The target was a PD-(D/E)XK endonuclease-like domain-containing protein from a Methanomicrobiales archaeon, possibly a single domain of the full protein. Its binding site combined a helical surface with neighbouring strands, and the binder was a nanobody (VHH).

Target sequence: MQRVKQEFCELPFVITFNGKRVTGKIDRLCERGDGTWMVIDYKSEGVVPEEYALVAETYAVSMGIYVEAARQILPGKTVEGWLYFTETGEFWNAGT

Starting nanobody: QVQLQESGGGLVQAGGSLRLSCAASRSLDDIFATNWYRQPPGMQRELVATINILGSTAYADSVKGRFTISRDRARNTVYLQMNSLKPEDTGVYYCNAKVLREEVVEPLDYWGQGTQVTVSS

Co-folded model of the target and the binder:
């Protein structure tokens, strides 16, 4: 398992998105050894690897909100959005 | 809570077309993504197409170029236009909605009852 330098779990946030006040909670926000921060959202549904890209699109809006929230918390840092599919134990980069 | 009602399924010959509809009981502005799944006979349900609240669309490779997902926000309805149908497209088609819960940005899944599509050779 890759070591992380710093992490936050169940991190609450409030931001403005599309002119609306939106609240939420980031499952995990981790700093990787290279200084990149990862927003990680856990998905427990059974998804085969061939479907990851398409399934990730069904979460693109909520991931975009989480990443924006993380960027406001971490100004000047590189932030990436990631899904973690708990049934297979695999990460999927959902973009920035 | 959201109710989803599919319609437009039926029997069609290969090469034909069908248009499925999914009517939502609340505004599409409250729905992060609306998805079409299908379950072929004896197989697991598979994701076919998605359209999100921003209007972005994506498709499974097996249907690209043949299927088009779209929406009518005035009628709170999402459509799946299915052209050049093949026997392999036979299955029960389900509408799924991922809904924003105002207090928490955590999508909740709602499912329709499904509509049968049968493509004869």

Residues are numbered sequentially along each chain, not by an antibody scheme. Every structure here was modelled, and every verdict on binding is a prediction drawn from those models, not a measurement.

On the target's helical surface, Thr58 was surrounded by binder Ala33, Asn35, Thr50 and Lys98, while Val61 met binder Phe32, Asn52, Ile53 and Leu54. Binder Val105, in the CDR3 loop, reached between the target's strand residues Phe13 and Val22 and its helical Ser62, Ile65 and Tyr66. Each candidate was made from, and compared with, the best design so far, called the working design.

## Candidate 1: Y59M

Consider Y59M, which was predicted to leave binding about the same. Binder Tyr59, in CDR2, only grazed target Leu54, and methionine did likewise. The aromatic ring and its hydroxyl apparently contributed little at this edge of the interface. The substitution was not kept.

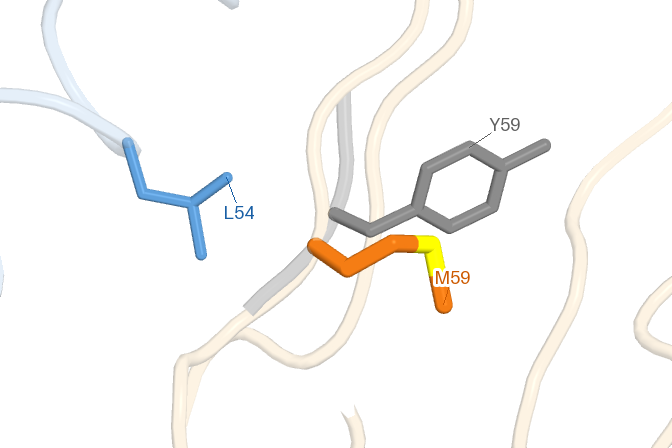
Y59M beside target Leu54, with the old side chain in gray, the new one in orange and the target in blue. Here and below, any dashes link polar atoms that lie close in one sampled model; the text counts only contacts that most of the models share.

## Candidate 2: T50K

With T50K, the binder was predicted to fall far short of the working design. Thr50 in CDR2 had rested against target Thr58, whereas the lysine variant could not be placed reliably. A long, charged chain may be hard to accommodate where a compact one sufficed. Thr50 stayed.

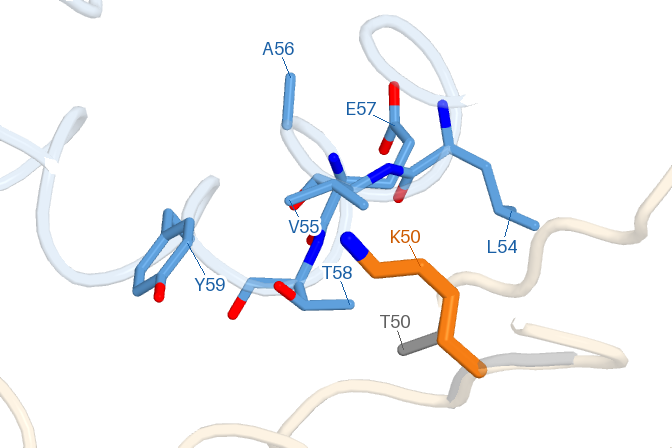
T50K laid onto the earlier design's pose, near target Leu54, Glu57 and Thr58.

## Candidate 3: I53K

Predicted binding under I53K was impaired. Ile53 in CDR2 had packed against target Val61, which lysine only brushed. Binder Leu54 also left Val61, and framework Leu47 lost its backbone hydrogen bond to target Glu51, although binder Ser56 gained a bond to target Glu57. A charged residue probably suited the nonpolar valine poorly, and Ile53 was retained.

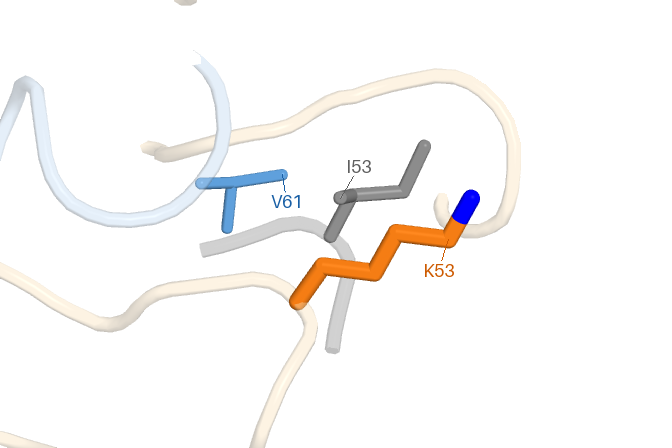
I53K beside target Val61.

## Candidate 4: A33T

Next came A33T, which worsened modelled binding. Like alanine, this CDR1 threonine lay against target Thr58, and it added a hydrogen bond to that residue's backbone. However, binder Thr50 lost target Thr58, binder Leu54 lost target Val61, and binder Leu47's bond disappeared. The branched side chain may have displaced its neighbours, costing more than the new bond repaid. Ala33 stayed.

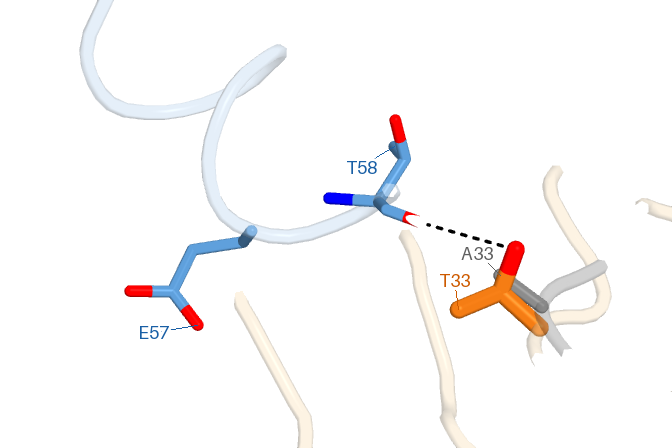
A33T with target Glu57 and Thr58.

## Candidate 5: I53V and E102N

Carrying I53V and E102N, the binder was predicted to perform like the working design. Valine preserved the nonpolar contact with target Val61, and CDR3 position 102 had no lasting contact before or after. Binder Leu47's bond to target Glu51 vanished again, suggesting that its loss alone did not explain the earlier setbacks. Neither substitution was kept.

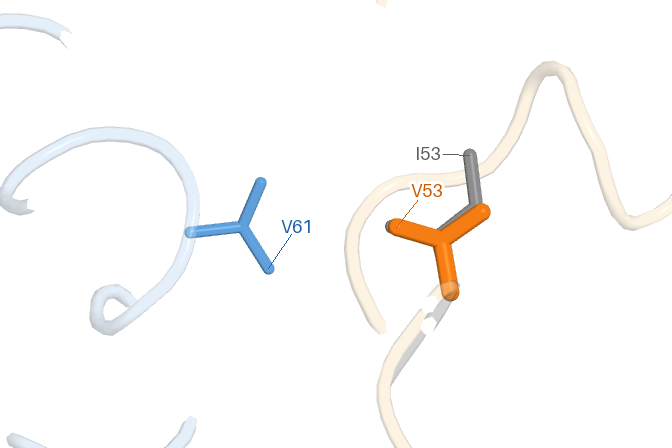
I53V beside target Val61.

## Candidate 6: N35W

Computed binding under N35W was severely impaired. Asn35 in CDR1 had sat against target Thr58, and with tryptophan no dependable bound arrangement emerged. The large indole ring probably lacked room among the binder residues already gathered around that threonine. Asn35 remained.

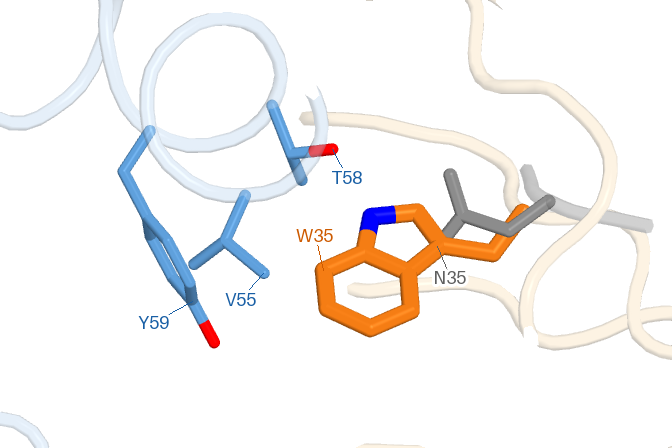
N35W near target Val55, Thr58 and Tyr59.

## Candidate 7: V104Y

Consider V104Y, which left predicted binding essentially unchanged. Valine and tyrosine at this CDR3 position both made only glancing contact with target Thr23, so the larger ring found no new surface to cover. Binder Leu47's hydrogen bond was again lost without evident cost. The substitution was set aside.

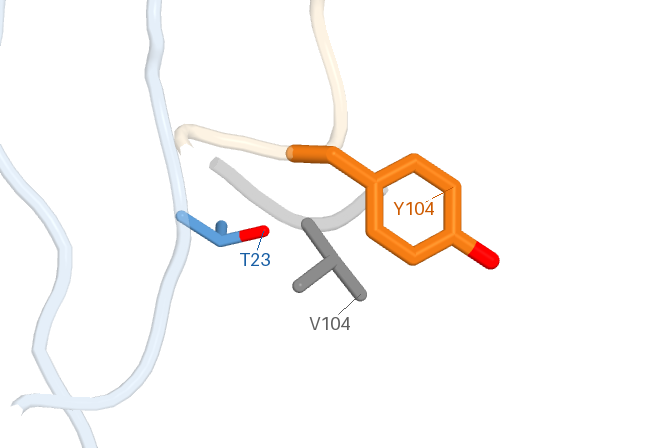
V104Y beside target Thr23.

## Candidate 8: A58I

The A58I binder was predicted to underperform the working design by a wide margin. Ala58 in CDR2 had packed against target Glu57, but the isoleucine variant had no trustworthy placement. An alanine contact can mean that two surfaces approach very closely, and there may have been space for little beyond a methyl group. Ala58 stayed.

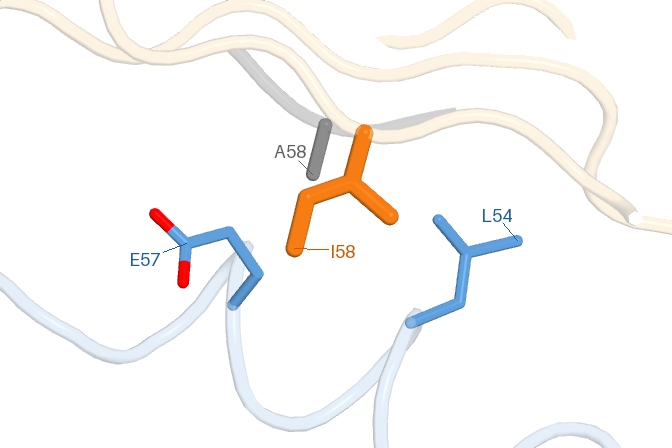
A58I near target Leu54 and Glu57.

## Candidate 9: F32M and P107V

Predicted binding under F32M and P107V together was improved. In CDR1, Met32 kept phenylalanine's contacts with target Val61 and Ser62 and also reached target Tyr59. In CDR3, Val107 leaned on that same tyrosine, as proline had. Meanwhile, binder Ile53 and Leu54 lost their packing with target Val61, as did binder Val105 with target Val22.

Flexible methionine may have followed the helical surface better than a rigid ring, but neither substitution was tested alone, so the credit belongs to the pair. Both entered the working design.

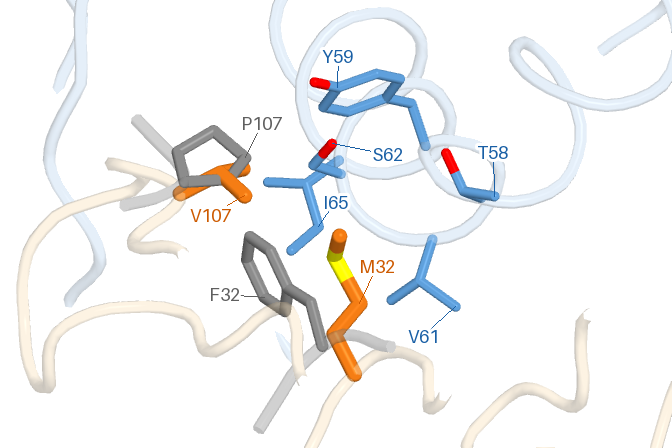
F32M and P107V around target Tyr59, Val61 and Ser62.

## Candidate 10: V104T

Next came V104T, which improved modelled binding. Valine had skimmed target Thr23, and threonine lightly touched both Val22 and Thr23. Threonine has nearly valine's shape, with a hydroxyl replacing a methyl, but such faint contacts did not explain the gain. Thr104 was carried forward.

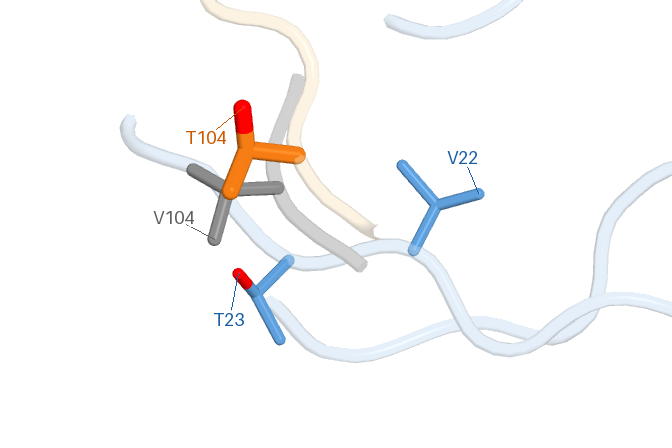
V104T beside target Val22 and Thr23.

## Candidate 11: A58Y and K98E

With A58Y and K98E, the binder was predicted to do far worse than the working design, and its position on the target became uncertain. Binder Ala58 had met target Glu57, while Lys98 in CDR3 had packed against target Thr58 and Tyr59 and hydrogen-bonded to the latter. Crowding at position 58, a shorter and oppositely charged chain at 98, or both could have been responsible. Neither was kept.

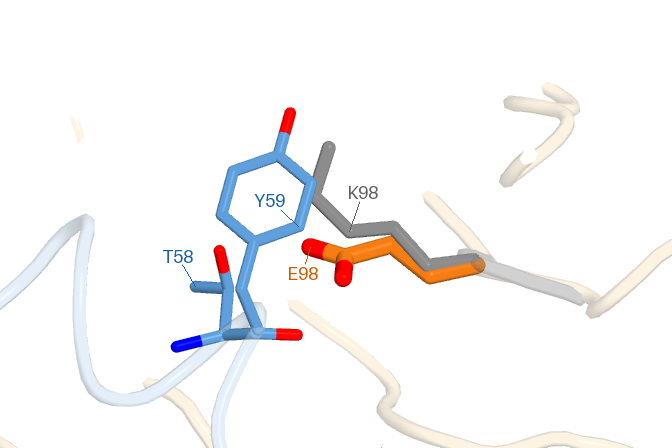
K98E laid onto the earlier design's pose, with target Thr58 and Tyr59.

## Candidate 12: V105I

Computed binding under V105I was improved. Isoleucine retained valine's contacts with target Phe13, Ser62, Ile65 and Tyr66, along with the backbone-to-backbone hydrogen bond to Thr23, and extended to target Val22 and Gly24. Elsewhere, binder Leu47 reached target Thr58 and binder Ile53 regained target Val61. The extra carbon probably filled the largely hydrophobic pocket between strands and helix more completely. Ile105 joined the working design.

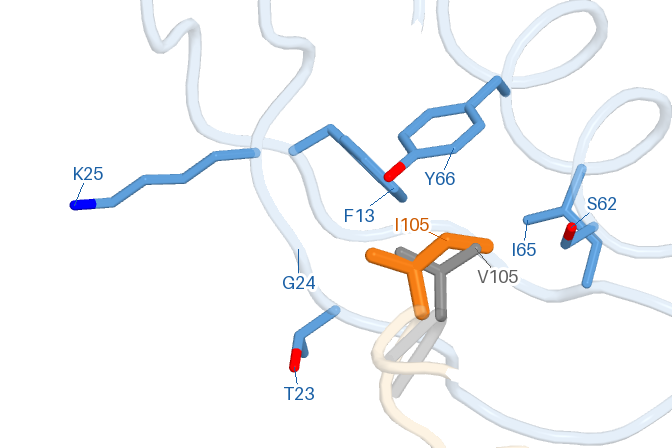
V105I among target Phe13, Gly24, Ile65 and Tyr66.

## Candidate 13: I105T

Consider I105T, which weakened predicted binding. Threonine kept the backbone bond to target Thr23 and the packing with Ile65 and Tyr66, and it formed a hydrogen bond to Tyr66. But it gave up target Phe13, Val22, Gly24 and Ser62, and binder Leu47 left target Thr58. The polar bond apparently could not replace a well-filled pocket. Ile105 stayed.

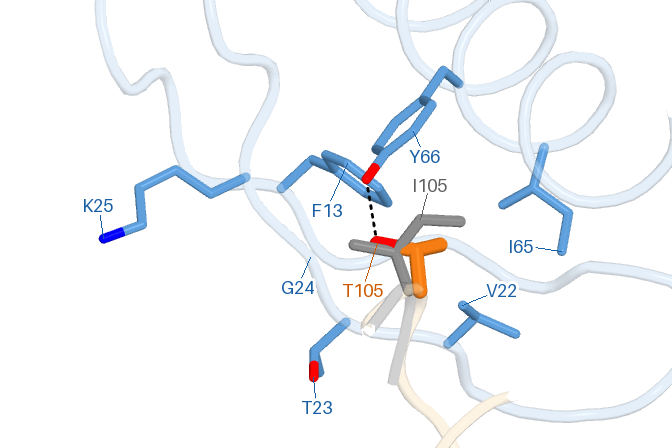
I105T among target Phe13, Val22, Ile65 and Tyr66.

## Candidate 14: I105Y

The I105Y binder was predicted to fall far below the working design. Of isoleucine's packing partners, tyrosine kept only target Val22 and Ile65. Its backbone bonded to target Tyr66 instead of Thr23, and binder Glu103 also lost a backbone bond to Thr23. The ring was probably too large for the pocket and pushed the loop off the strand. It was rejected.

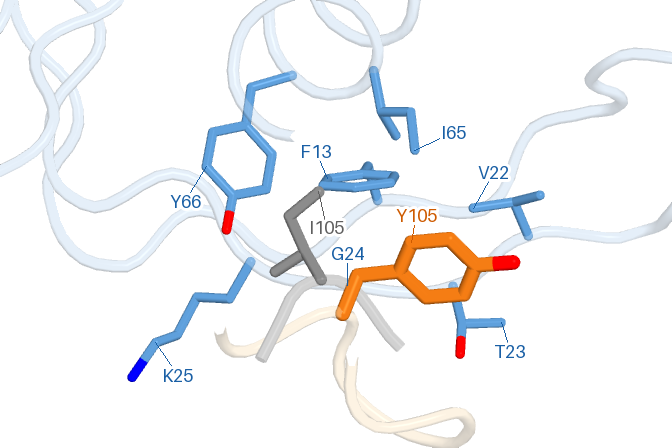
I105Y with target Val22, Thr23, Ile65 and Tyr66.

## Candidate 15: T50M and A58Y

Modelled binding under T50M and A58Y was greatly impaired. Binder Thr50 and Ala58 had rested on target Thr58 and Glu57 respectively, and enlarging both left no reliable complex. Their effects could not be separated, although the result fitted the idea that this face of CDR2 had little spare room. Both were discarded.

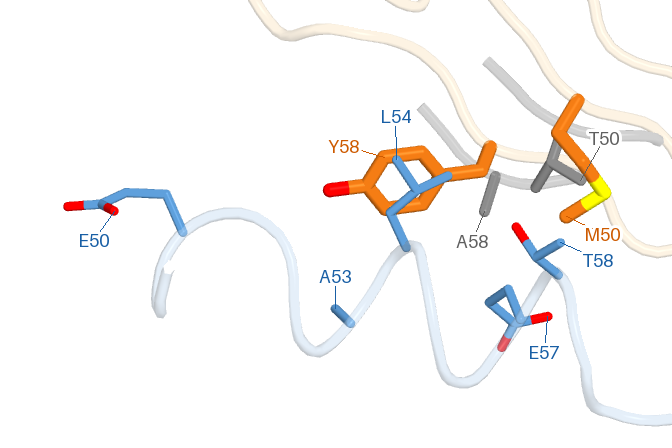
A58Y and T50M near target Leu54, Glu57 and Thr58.

## Candidate 16: E103D

Next came E103D, which made little difference to predicted binding. Glu103 in CDR3 had bonded to target Thr23 backbone to backbone. Aspartate kept that link and added another from its own backbone to Thr23. Since these were main-chain interactions, shortening the acidic side chain plausibly mattered little. Glu103 was retained.

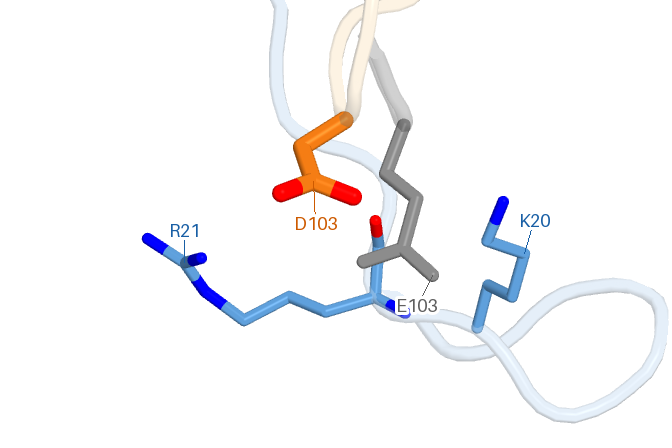
E103D near target Lys20 and Arg21.

## Candidate 17: I53K and L100Y

With I53K and L100Y, the binder was predicted to trail the working design badly. Lys53 still packed against target Val61. In CDR3, Leu100 had only grazed target Ser62 and Ile65, whereas tyrosine hydrogen-bonded to the backbone of target Thr23. Binder Glu103 and Ile105 both lost their backbone bonds to that residue, and Ile105 exchanged target Phe13 for Lys25.

Tyrosine may have competed with its own loop for the strand, but I53K had been unfavourable alone, so the blame could not be assigned to either. Neither was adopted.

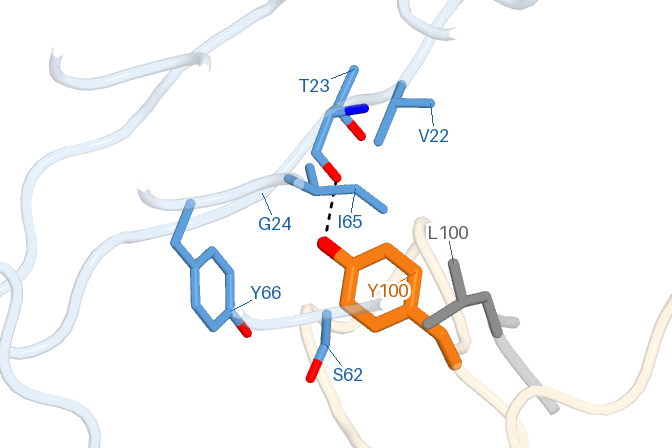
L100Y with target Thr23, Ser62 and Ile65.

## Candidate 18: M32L and I105W

Predicted binding under M32L and I105W was sharply impaired. Leu32 held target Ser62 but lost methionine's contacts with target Tyr59 and Val61. Trp105, like the earlier tyrosine, packed only against target Val22 and Ile65, its backbone bonding to Tyr66 instead of Thr23. Binder Glu46 also came near the like-charged target Glu51. An overfilled pocket was a plausible cause, though both substitutions may have contributed, and both were dropped.

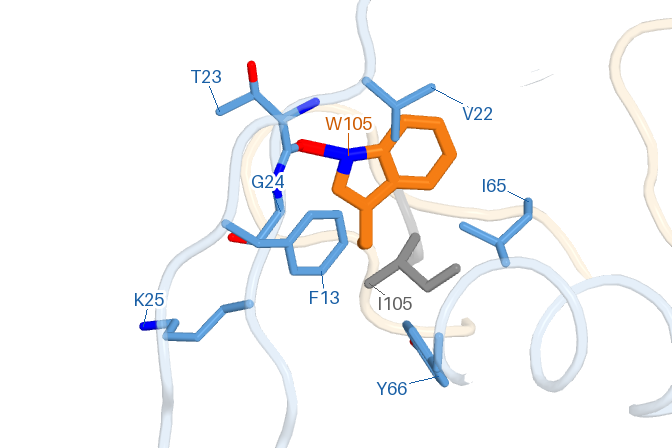
I105W with target Phe13, Val22, Ile65 and Tyr66.

## The final design and its lessons

The best design was candidate 12, carrying F32M, V104T, V105I and P107V. It was predicted to bind far better than the starting nanobody, and its interface was modelled with confidence.

Final sequence: QVQLQESGGGLVQAGGSLRLSCAASRSLDDIMATNWYRQPPGMQRELVATINILGSTAYADSVKGRFTISRDRARNTVYLQMNSLKPEDTGVYYCNAKVLREETIEVLDYWGQGTQVTVSS

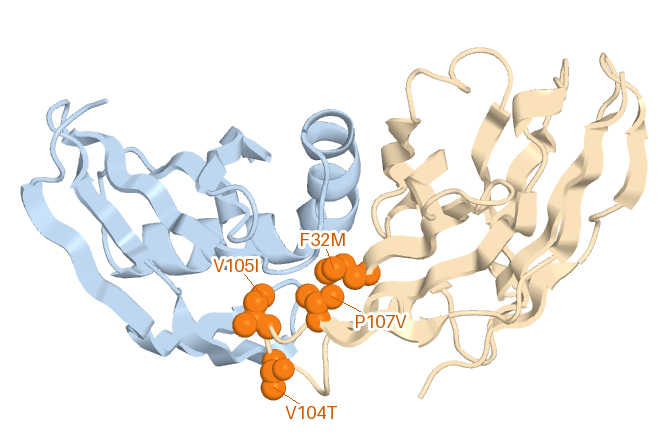
The final complex, with the target in pale blue, the binder in pale orange and the side chains changed from the start as orange spheres.

The predictions favoured a medium-sized, branched hydrophobic residue at binder position 105, in the pocket lined by target Phe13, Val22, Ile65 and Tyr66. Isoleucine did better than valine, threonine did worse than isoleucine, and designs with aromatic rings there did far worse. The backbone bonds from binder residues 103 and 105 to target Thr23 also appeared worth preserving.

Along the helical surface, the models favoured binder Met32 and Val107 as a pair, with Lys98 retained beside them on target Tyr59. Nonpolar isoleucine or valine suited binder position 53, and framework Leu47 covered target Leu54, Val55 and Thr58. Binder positions 59 and 102 to 104 tolerated the substitutions tried, with threonine preferred at 104.

Around target Glu57 and Thr58, the predictions favoured keeping the binder's compact Ala33, Asn35, Thr50 and Ala58. They argued against adding bulk there, against lysine at binder position 50 or 53, and against gaining a hydrogen bond at the expense of close packing or the backbone pairing with the target's strand.